# An antibody Fv against the R3H domain of KhpB

The target is the R3H domain of KhpB, an RNA-binding protein from Streptococcus pneumoniae serotype 2. The site combines the domain's N-terminal helix, a nearby loop and the start of the following helix.

Target sequence: EHRAEVLQTYAQKLATRVLEEGRSHKTDPMSNSERKIIHRIISRMDGVTSYSEGDEPNRYVVVDTE

Starting Fv: VH: QVQLVQSGAEVKKPGASVKVSCKASGYIFPDDLINWMRQAPGQGLEWMGWIHLEDRETTYADKFQGRVTFTLDTSISTAYMELSRLRSDDTAVYYCARSFSILGIYIPTKWGQGTLVTVSS VL: DVVMTQSPLSLPVTLGQPASISCRSSQSLLNSFELNNLHWYLQKPGQSPQLLIYLASIRDWGVPDRFSGSGSGTDFTLKISRVEAEDVGVYYCMQSLGDYGTFGQGTKLEIK

Folding the sequences together gives this model.
């Protein structure tokens, strides 16, 4: 559905950037449901990992190399 | 498959109020909202505001601030728009639309069939 | 206040020919996630608006691939590669930056 398509594309872009640059990237804050979907997408990709940082409403995703 | 069914056409006199209903069916997500728009005869679309489904927070376009109220009755899955102190230039088709939210963007995706409100003396 | 400007306002087209509609915003619609807050709707005669393209370039479910959207920031384009009779109606661009919606004036597409 709409949300999954948008988040899939965004997560892939983040992972590509992290792999190309060799350093972590932080997103802007997003909802818990959006962060969960991004983590699921990243978990299926080689060479990258993700975790959340910060407190609501300022909690965001960090994508890093493994 | 969200479906939105609006109440029927209304004829009102200047100074009266109108309350348009919008009944939703299908799944509702916490980050979704109901928009309200209108379209005067022969004119373009005009955004009136929205209401968040989960917390009922509202945003009203400046033009309507003080005259419009959005409410929800979750027991019957229905949103309402009430416009007061009607004038003849409030004659329009009024639409509700469900938006989904993604990364801070709200996107109207499904629209109701519209409700004609005619204001005449 | 974000002002959305469409051109042309009237677009007569021969069946089977391409059509192009421009939408310009008074400020950038790109958010911090690099998504463009720009959506396209078609209102066919006597009907409610229907979503065609969202986030500048993504076709909604069931929209034919002859419709495409492009652009970023302030300048956006909707293209129809081959106009069909069912494409007649008024096209609107819309933005909702900062929780405040604004529509363009509309472009009326007619078969000539």
């Amino acid at each position: 559905e709409h949300r999954a398509e948008v988040l899939q594309t965004y997560a892939q872009k983040l992972a590509t950037r992290v792999l190309e640059e060799g350093r972590s990237h932080k997103t802007d804050p997003m909802s818990n449901s959006e962060r969960k979907i991004i983590h699921r997408i990243i978990s299926r990709m080689d060479g990258v990992t993700s975790y959340s940082e910060g407190d609501e409403p300022n909690r965001y995703v960090v994508v890093d190399t493994e | 498959q969200v479906q939105l069914v609006q109440s029927g056409a209304e004829v009102k006199k200047p100074g009266a109020s109108v309350k348009v209903s919008c009944k939703a069916s299908g799944y509702i997500f916490p980050d979704d909202l109901i928009n309200w728009m209108r379209q005067a005869p022969g004119q373009g679309l005009e955004w009136m505001g929205w209401i968040h489904l989960e917390d009922r927070e509202t945003t009203y376009a400046d033009k309507f601030q003080g005259r419009v109220t959005f409410t929800l009755d979750t027991s019957i899955s229905t949103a309402y728009m009430e416009l007061s102190r009607l004038r003849s230039d409030d004659t329009a088709v009024y639409y509700c639309a469900r938006s989904f939210s993604i990364l801070g963007i709200y996107i109207p995706t499904k629209w109701g069939q519209g409700t004609l409100v005619t204001v005449s003396s | 206040d974000v002002v959305m400007t469409q051109s042309p306002l009237s677009l007569p087209v021969t069946l089977g020919q391409p059509a192009s509609i421009s939408c310009r915003s008074s400020q950038s619609l790109l958010n911090s996630f690099e998504l463009n807050n720009l959506h396209w709707y078609l209102q066919k005669p006597g009907q409610s608006p229907q979503l065609l393209i969202y986030l500048a370039s993504i076709r909604d479910w069931g929209v034919p691939d002859r419709f495409s959207g492009s652009g970023s920031g302030t300048d956006f384009t909707l293209k129809i590669s081959r106009v069909e009779a069912e494409d007649v109606g008024v096209y609107y661009c819309m933005q909702s930056l900062g929780d405040y919606g604004t529509f363009g004036q509309g472009t009326k597409l007619e078969i000539k």

Binder residues are marked VH or VL, and numbering runs sequentially along each chain, without an antibody numbering scheme. Every structure and outcome here comes from computing and comparing models, not from measurement. Each variant is built on, and compared with, the best design so far, called the template.

## The VL framework and CDR-L1

What does VL Tyr54Asp do in the framework? Predicted binding is far weaker. The tyrosine rests against target His2 and hydrogen-bonds to target Glu5, whereas the aspartate variant has no reliably modelled pose. Plausibly, the short acid both gives up the ring's packing and repels that glutamate.

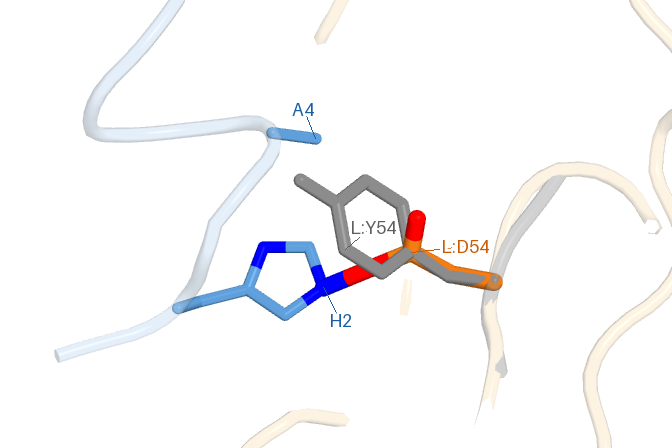
VL Tyr54Asp near target His2 and Ala4, with the old binder overlaid on the new pose, the old side chain gray, the new one orange and target residues blue. Here and below, any dashes link polar atoms that lie close in one sampled model; only those that persist from model to model count as bonds in the text.

How does VL Phe33Ile fare in CDR-L1? It scores far below the template. The phenylalanine lies against target Tyr10, Asp28 and Met30, spanning helix and loop. With isoleucine the binder's placement is uncertain, which suggests that hydrophobicity alone cannot replace the flat ring.

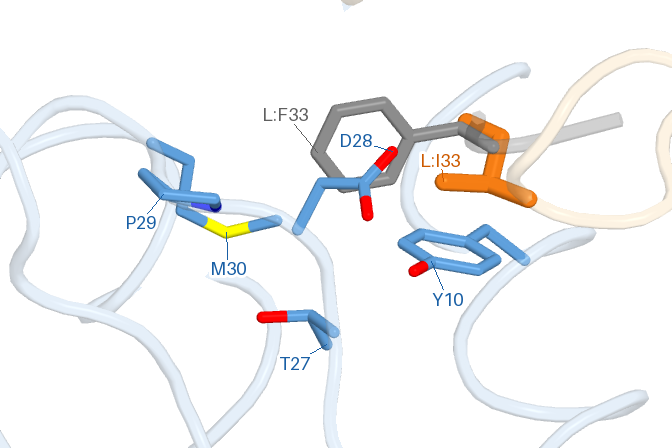
VL Phe33Ile with target Tyr10 and the loop from Thr27 to Met30.

## The VH loops and the target's N-terminus

What follows from adding a positive charge to CDR-H3 with VH Ser101Lys? Predicted binding is about the same, and serine stays. Both residues hydrogen-bond to target Arg3 through the backbone, an interaction that needs no particular side chain.

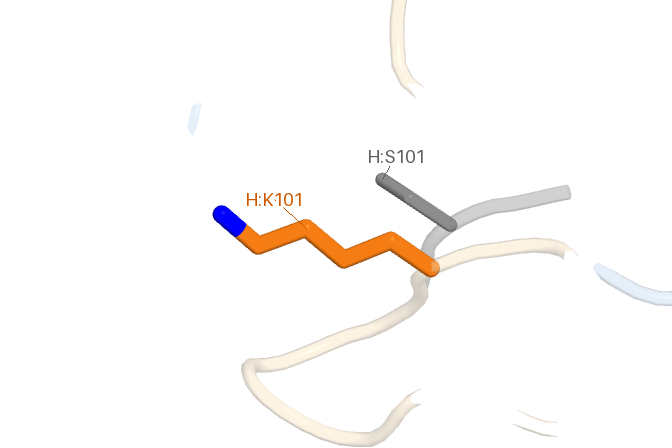
VH Ser101Lys, with no target residue near enough to draw.

And a negative charge next door, VH Phe100Asp? This is a predicted loss. The ring's packing against target His2 and Arg3 gives way to a hydrogen bond with His2. Target Arg3 gains a salt bridge to VH Asp31 but loses its contacts with VH Phe29, Asp32 and Ser101. The new arrangement apparently does not repay what it disrupts.

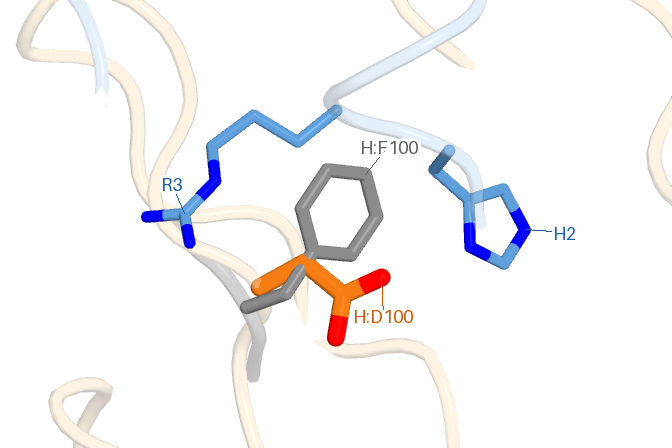
VH Phe100Asp beside target His2 and Arg3.

What does the bulk of VH Ser101Trp do? The variant scores level with the template and is set aside. The backbone bond to target Arg3 persists amid some shifts in packing elsewhere, so the indole probably points clear of the target.

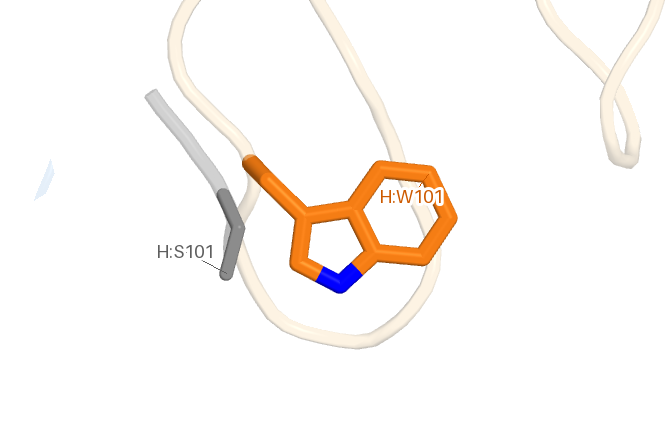
VH Ser101Trp, with no target residue in drawing range.

How does an acid compare, in VH Ser101Glu? Predicted binding is weaker. The backbone bond survives again, while VH Phe29 leaves target Arg3 and other contacts form. Since lysine and tryptophan are tolerated, negative charge is a likelier cause than size, though the contacts do not settle it.

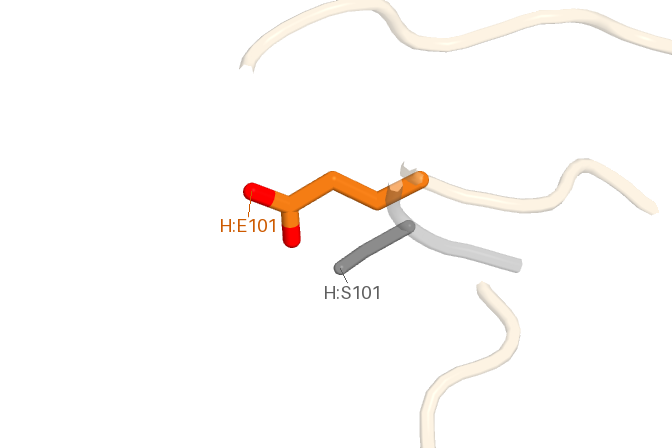
VH Ser101Glu, with no target residue close enough to show.

What happens when VH Phe29Ser removes a ring from CDR-H1? There is little predicted change, and the template stands. Phenylalanine leans on target Arg3 and serine only grazes it, so this packing seems dispensable.

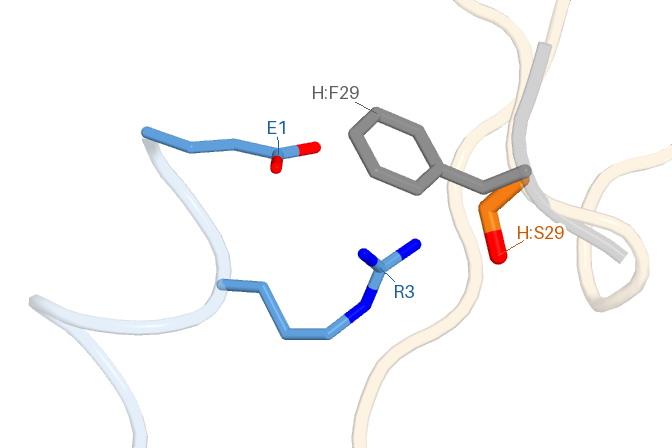
VH Phe29Ser near target Glu1 and Arg3.

## CDR-L1 between helix and loop

How does a different aliphatic shape, VL Phe33Leu, perform? It brings a large predicted loss. Where phenylalanine meets target Tyr10, Asp28 and Met30, leucine yields no dependable model. Isoleucine's beta branch is therefore unlikely to explain the earlier result, as the shared feature is the missing ring.

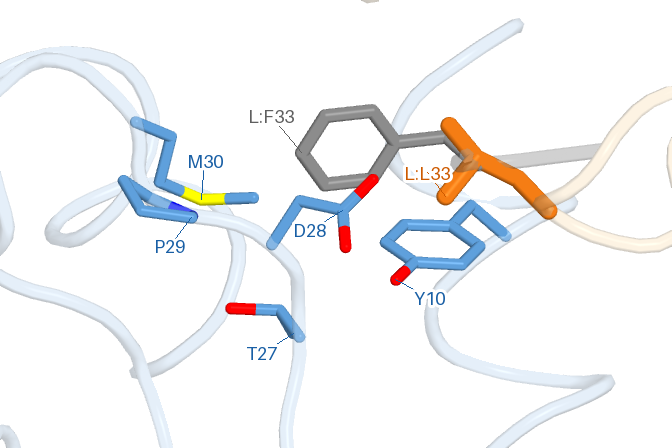
VL Phe33Leu with target Tyr10, Asp28 and Met30 among the residues shown.

What about a larger aromatic residue, VL Phe33Trp? It also scores far below the template. Tryptophan keeps the phenylalanine's partners, but VH Leu103 loses target Met30, and VH Phe29 and Ser101 lose target Arg3. The bigger ring may keep the VH loops from seating, implying that size matters alongside aromaticity.

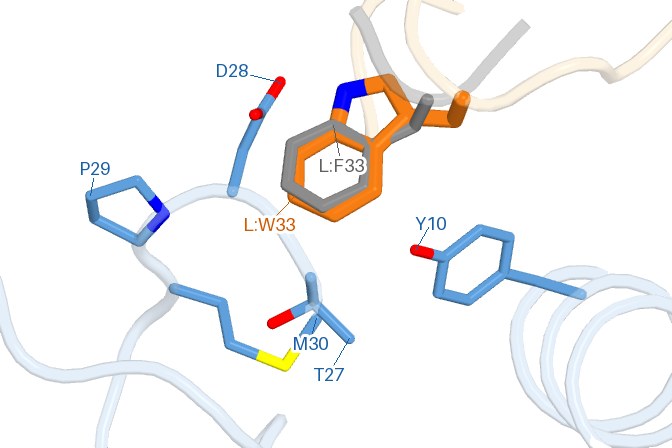
VL Phe33Trp beside target Tyr10 and Thr27 through Met30.

## CDR-H3 and the neighbouring VL loops

What comes of trimming a carbon from CDR-H3 with VH Ile102Val? Predicted binding is stronger, and this variant becomes the template. Both side chains nestle against target Arg3, Val6 and Leu7. Valine may fit more easily in this setting, but the unchanged contacts do not explain the gain.

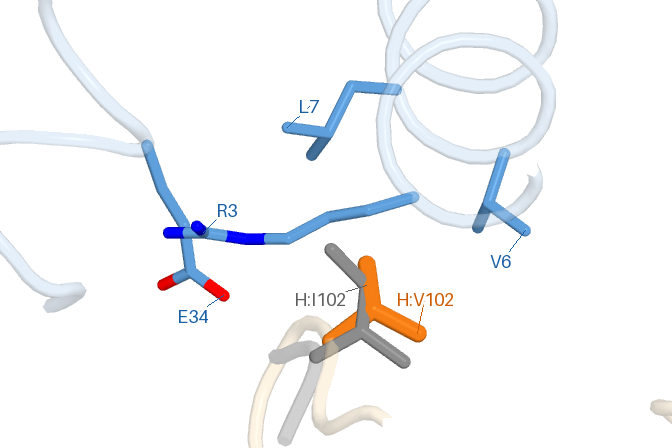
VH Ile102Val among target Arg3, Val6, Leu7 and Glu34.

How does VH Phe100Gln/Val102His fare together with VL Asp60Thr in CDR-L2? Predicted binding is far weaker. In the template, the VH pair covers target His2, Arg3, Val6 and Leu7, while VL Asp60 hydrogen-bonds to target His2. The variant cannot be placed with confidence. Polar side chains may suit this partly hydrophobic surface poorly, but no single substitution can be blamed.

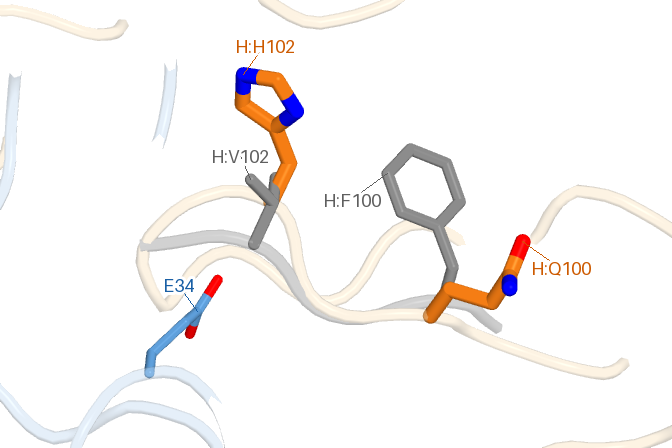
VH Phe100Gln/Val102His near target Glu34, with the old binder overlaid on the new pose.

What does VH Phe100Val do alone? It scores about even with the template and is not adopted. Valine holds target Arg3 but releases target His2, which VH Thr109 picks up. Set beside the aspartate result, this suggests that a nonpolar side chain suffices here without being aromatic.

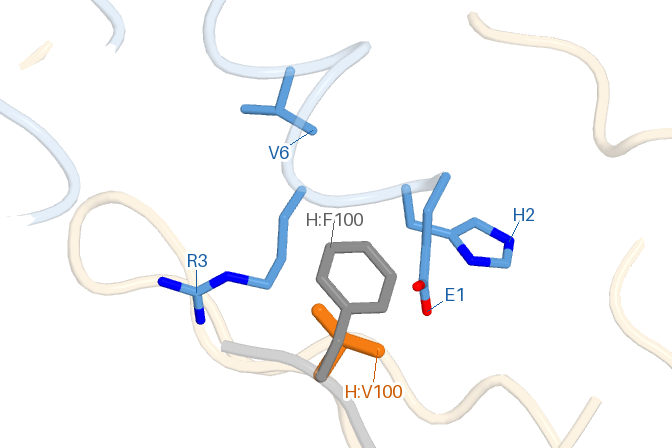
VH Phe100Val with target Glu1, His2, Arg3 and Val6.

What is the effect of VH Leu103Ala with VL Phe33Asn/Asp60Ser? The predicted loss is large. In the template, VH Leu103 and VL Phe33 share target Tyr10 and Met30, and VL Asp60 bonds to target His2. No trustworthy pose remains, perhaps because that hydrophobic patch loses cover from both chains, although the individual effects cannot be separated.

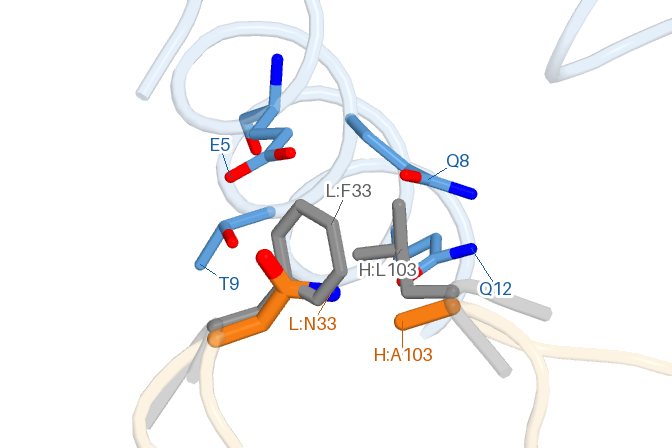
VH Leu103Ala and VL Phe33Asn near target Glu5, Gln8, Thr9 and Gln12, with the old binder overlaid on the new pose.

Where does VH Phe100Thr with VL Ser32His/Phe33Ile land? It scores far below the template. Threonine retains target His2 and Arg3, and histidine keeps the hydrogen bond to target Asp28, though not the packing. Isoleucine reaches only target Tyr10, while VH Leu103 loses target Met30 and Glu34. VL Phe33Ile, damaging by itself earlier, is the likeliest cause, but the others may contribute.

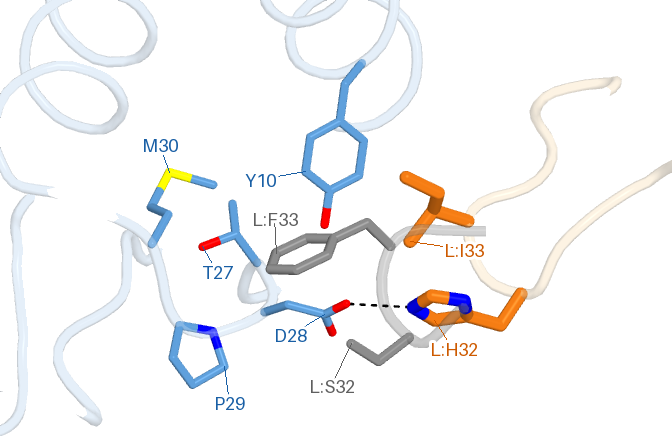
VL Ser32His/Phe33Ile with target Tyr10 and Thr27 through Met30.

What happens when VL Glu34Asp shortens an acid in CDR-L1? Predicted binding hardly moves, and glutamate stays. It forms salt bridges with target Lys13 and Arg17, whereas aspartate merely brushes Lys13. These bridges may be worth little, as is common where water competes for surface charges.

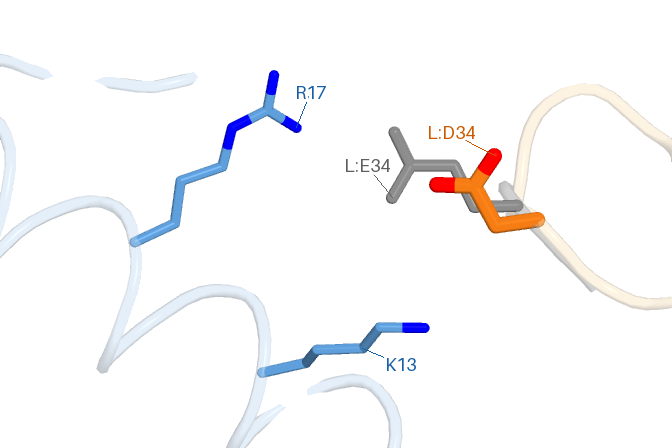
VL Glu34Asp beside target Lys13 and Arg17.

## The VH side of the interface

What does VH Phe29Ser/Phe100Val/Ile105Leu do across CDR-H1 and CDR-H3? It gives a predicted gain and becomes the template. VH Phe29 and Ile105 have no stable contact in the preceding template, and their replacements just skim target Arg3 and Val6, respectively. VH Val100 keeps target Arg3, VH Thr109 takes over target His2, and VL Tyr54 gains target Val6. The first two substitutions were each neutral alone and the third is not isolated, so the gain may stem from it or from the combination.

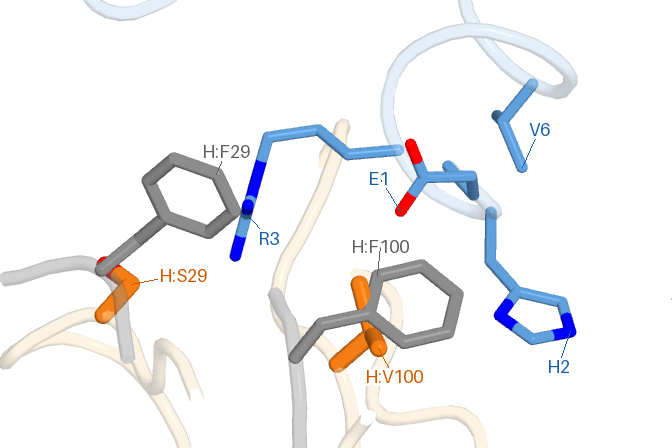
VH Phe29Ser/Phe100Val near target Glu1, His2, Arg3 and Val6.

How does CDR-H3 respond to VH Gly104Arg? The variant scores slightly above the template and replaces it. Glycine makes no lasting contact, while arginine forms a salt bridge with target Asp28 and a hydrogen bond to the backbone of target Pro29. The cost of ordering and desolvating a long side chain may keep the benefit small.

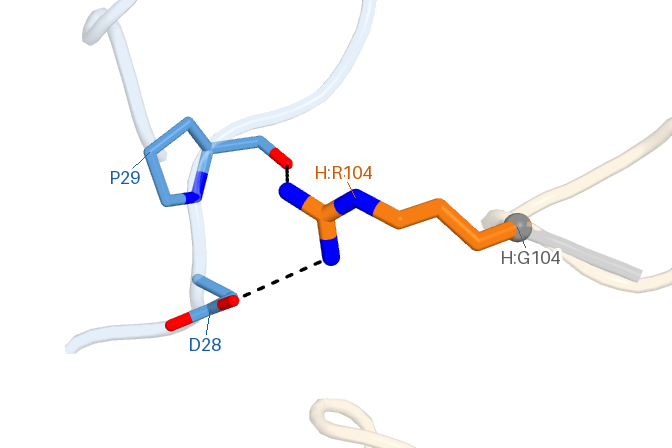
VH Gly104Arg with target Asp28 and Pro29.

What does restoring isoleucine through VH Val102Ile do now? Predicted binding is essentially unchanged, so valine stays. Isoleucine meets the same target Arg3, Val6 and Leu7 and adds target Glu34. Valine's earlier advantage thus seems to depend on the surrounding sequence.

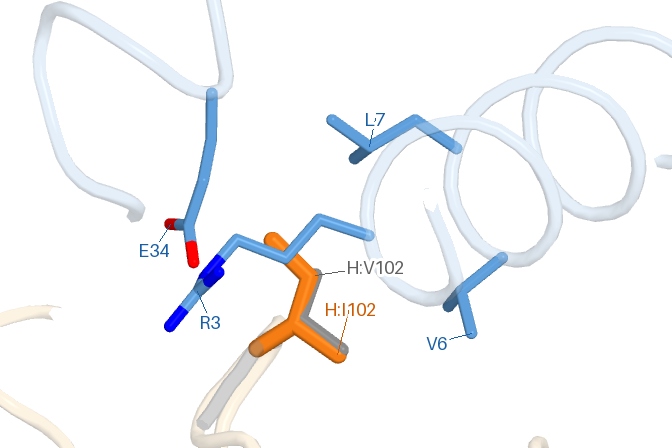
VH Val102Ile among target Arg3, Val6, Leu7 and Glu34.

## The whole interface

The best design carries VH Phe29Ser/Phe100Val/Ile102Val/Gly104Arg/Ile105Leu with VL unchanged. It scores far above the starting Fv, and its interface is modelled with confidence.

Final Fv: VH: QVQLVQSGAEVKKPGASVKVSCKASGYISPDDLINWMRQAPGQGLEWMGWIHLEDRETTYADKFQGRVTFTLDTSISTAYMELSRLRSDDTAVYYCARSVSVLRLYIPTKWGQGTLVTVSS VL: DVVMTQSPLSLPVTLGQPASISCRSSQSLLNSFELNNLHWYLQKPGQSPQLLIYLASIRDWGVPDRFSGSGSGTDFTLKISRVEAEDVGVYYCMQSLGDYGTFGQGTKLEIK

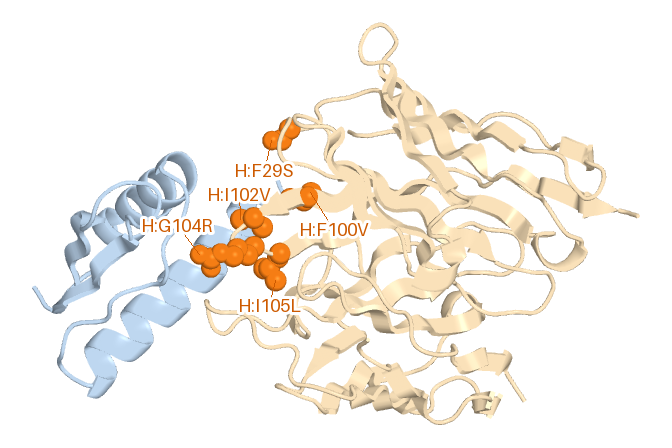
The final complex, with the target pale blue, the binder pale orange and side chains that differ from the start as orange spheres.

The predictions favor closely fitted hydrophobic cover for target Val6, Leu7, Tyr10 and Met30. That means phenylalanine at VL 33, where isoleucine, leucine and tryptophan all bring large predicted losses, and valine or isoleucine at VH 102. VH Leu103 completes this cover, though it is never varied alone. Near target His2 and Arg3, they favor keeping VL Tyr54 and a nonpolar residue such as valine or phenylalanine at VH 100.

Around this core, arginine at VH 104 offers a slight predicted gain and reaches target Asp28. VH 101 works through its backbone and accepts serine, lysine or tryptophan, while VH 29 and VL 34 tolerate shorter side chains. The models argue against reshaping VL Phe33 and against placing acids at VL 54, VH 100 or VH 101, even with the positive charge of target Arg3 close to the latter two.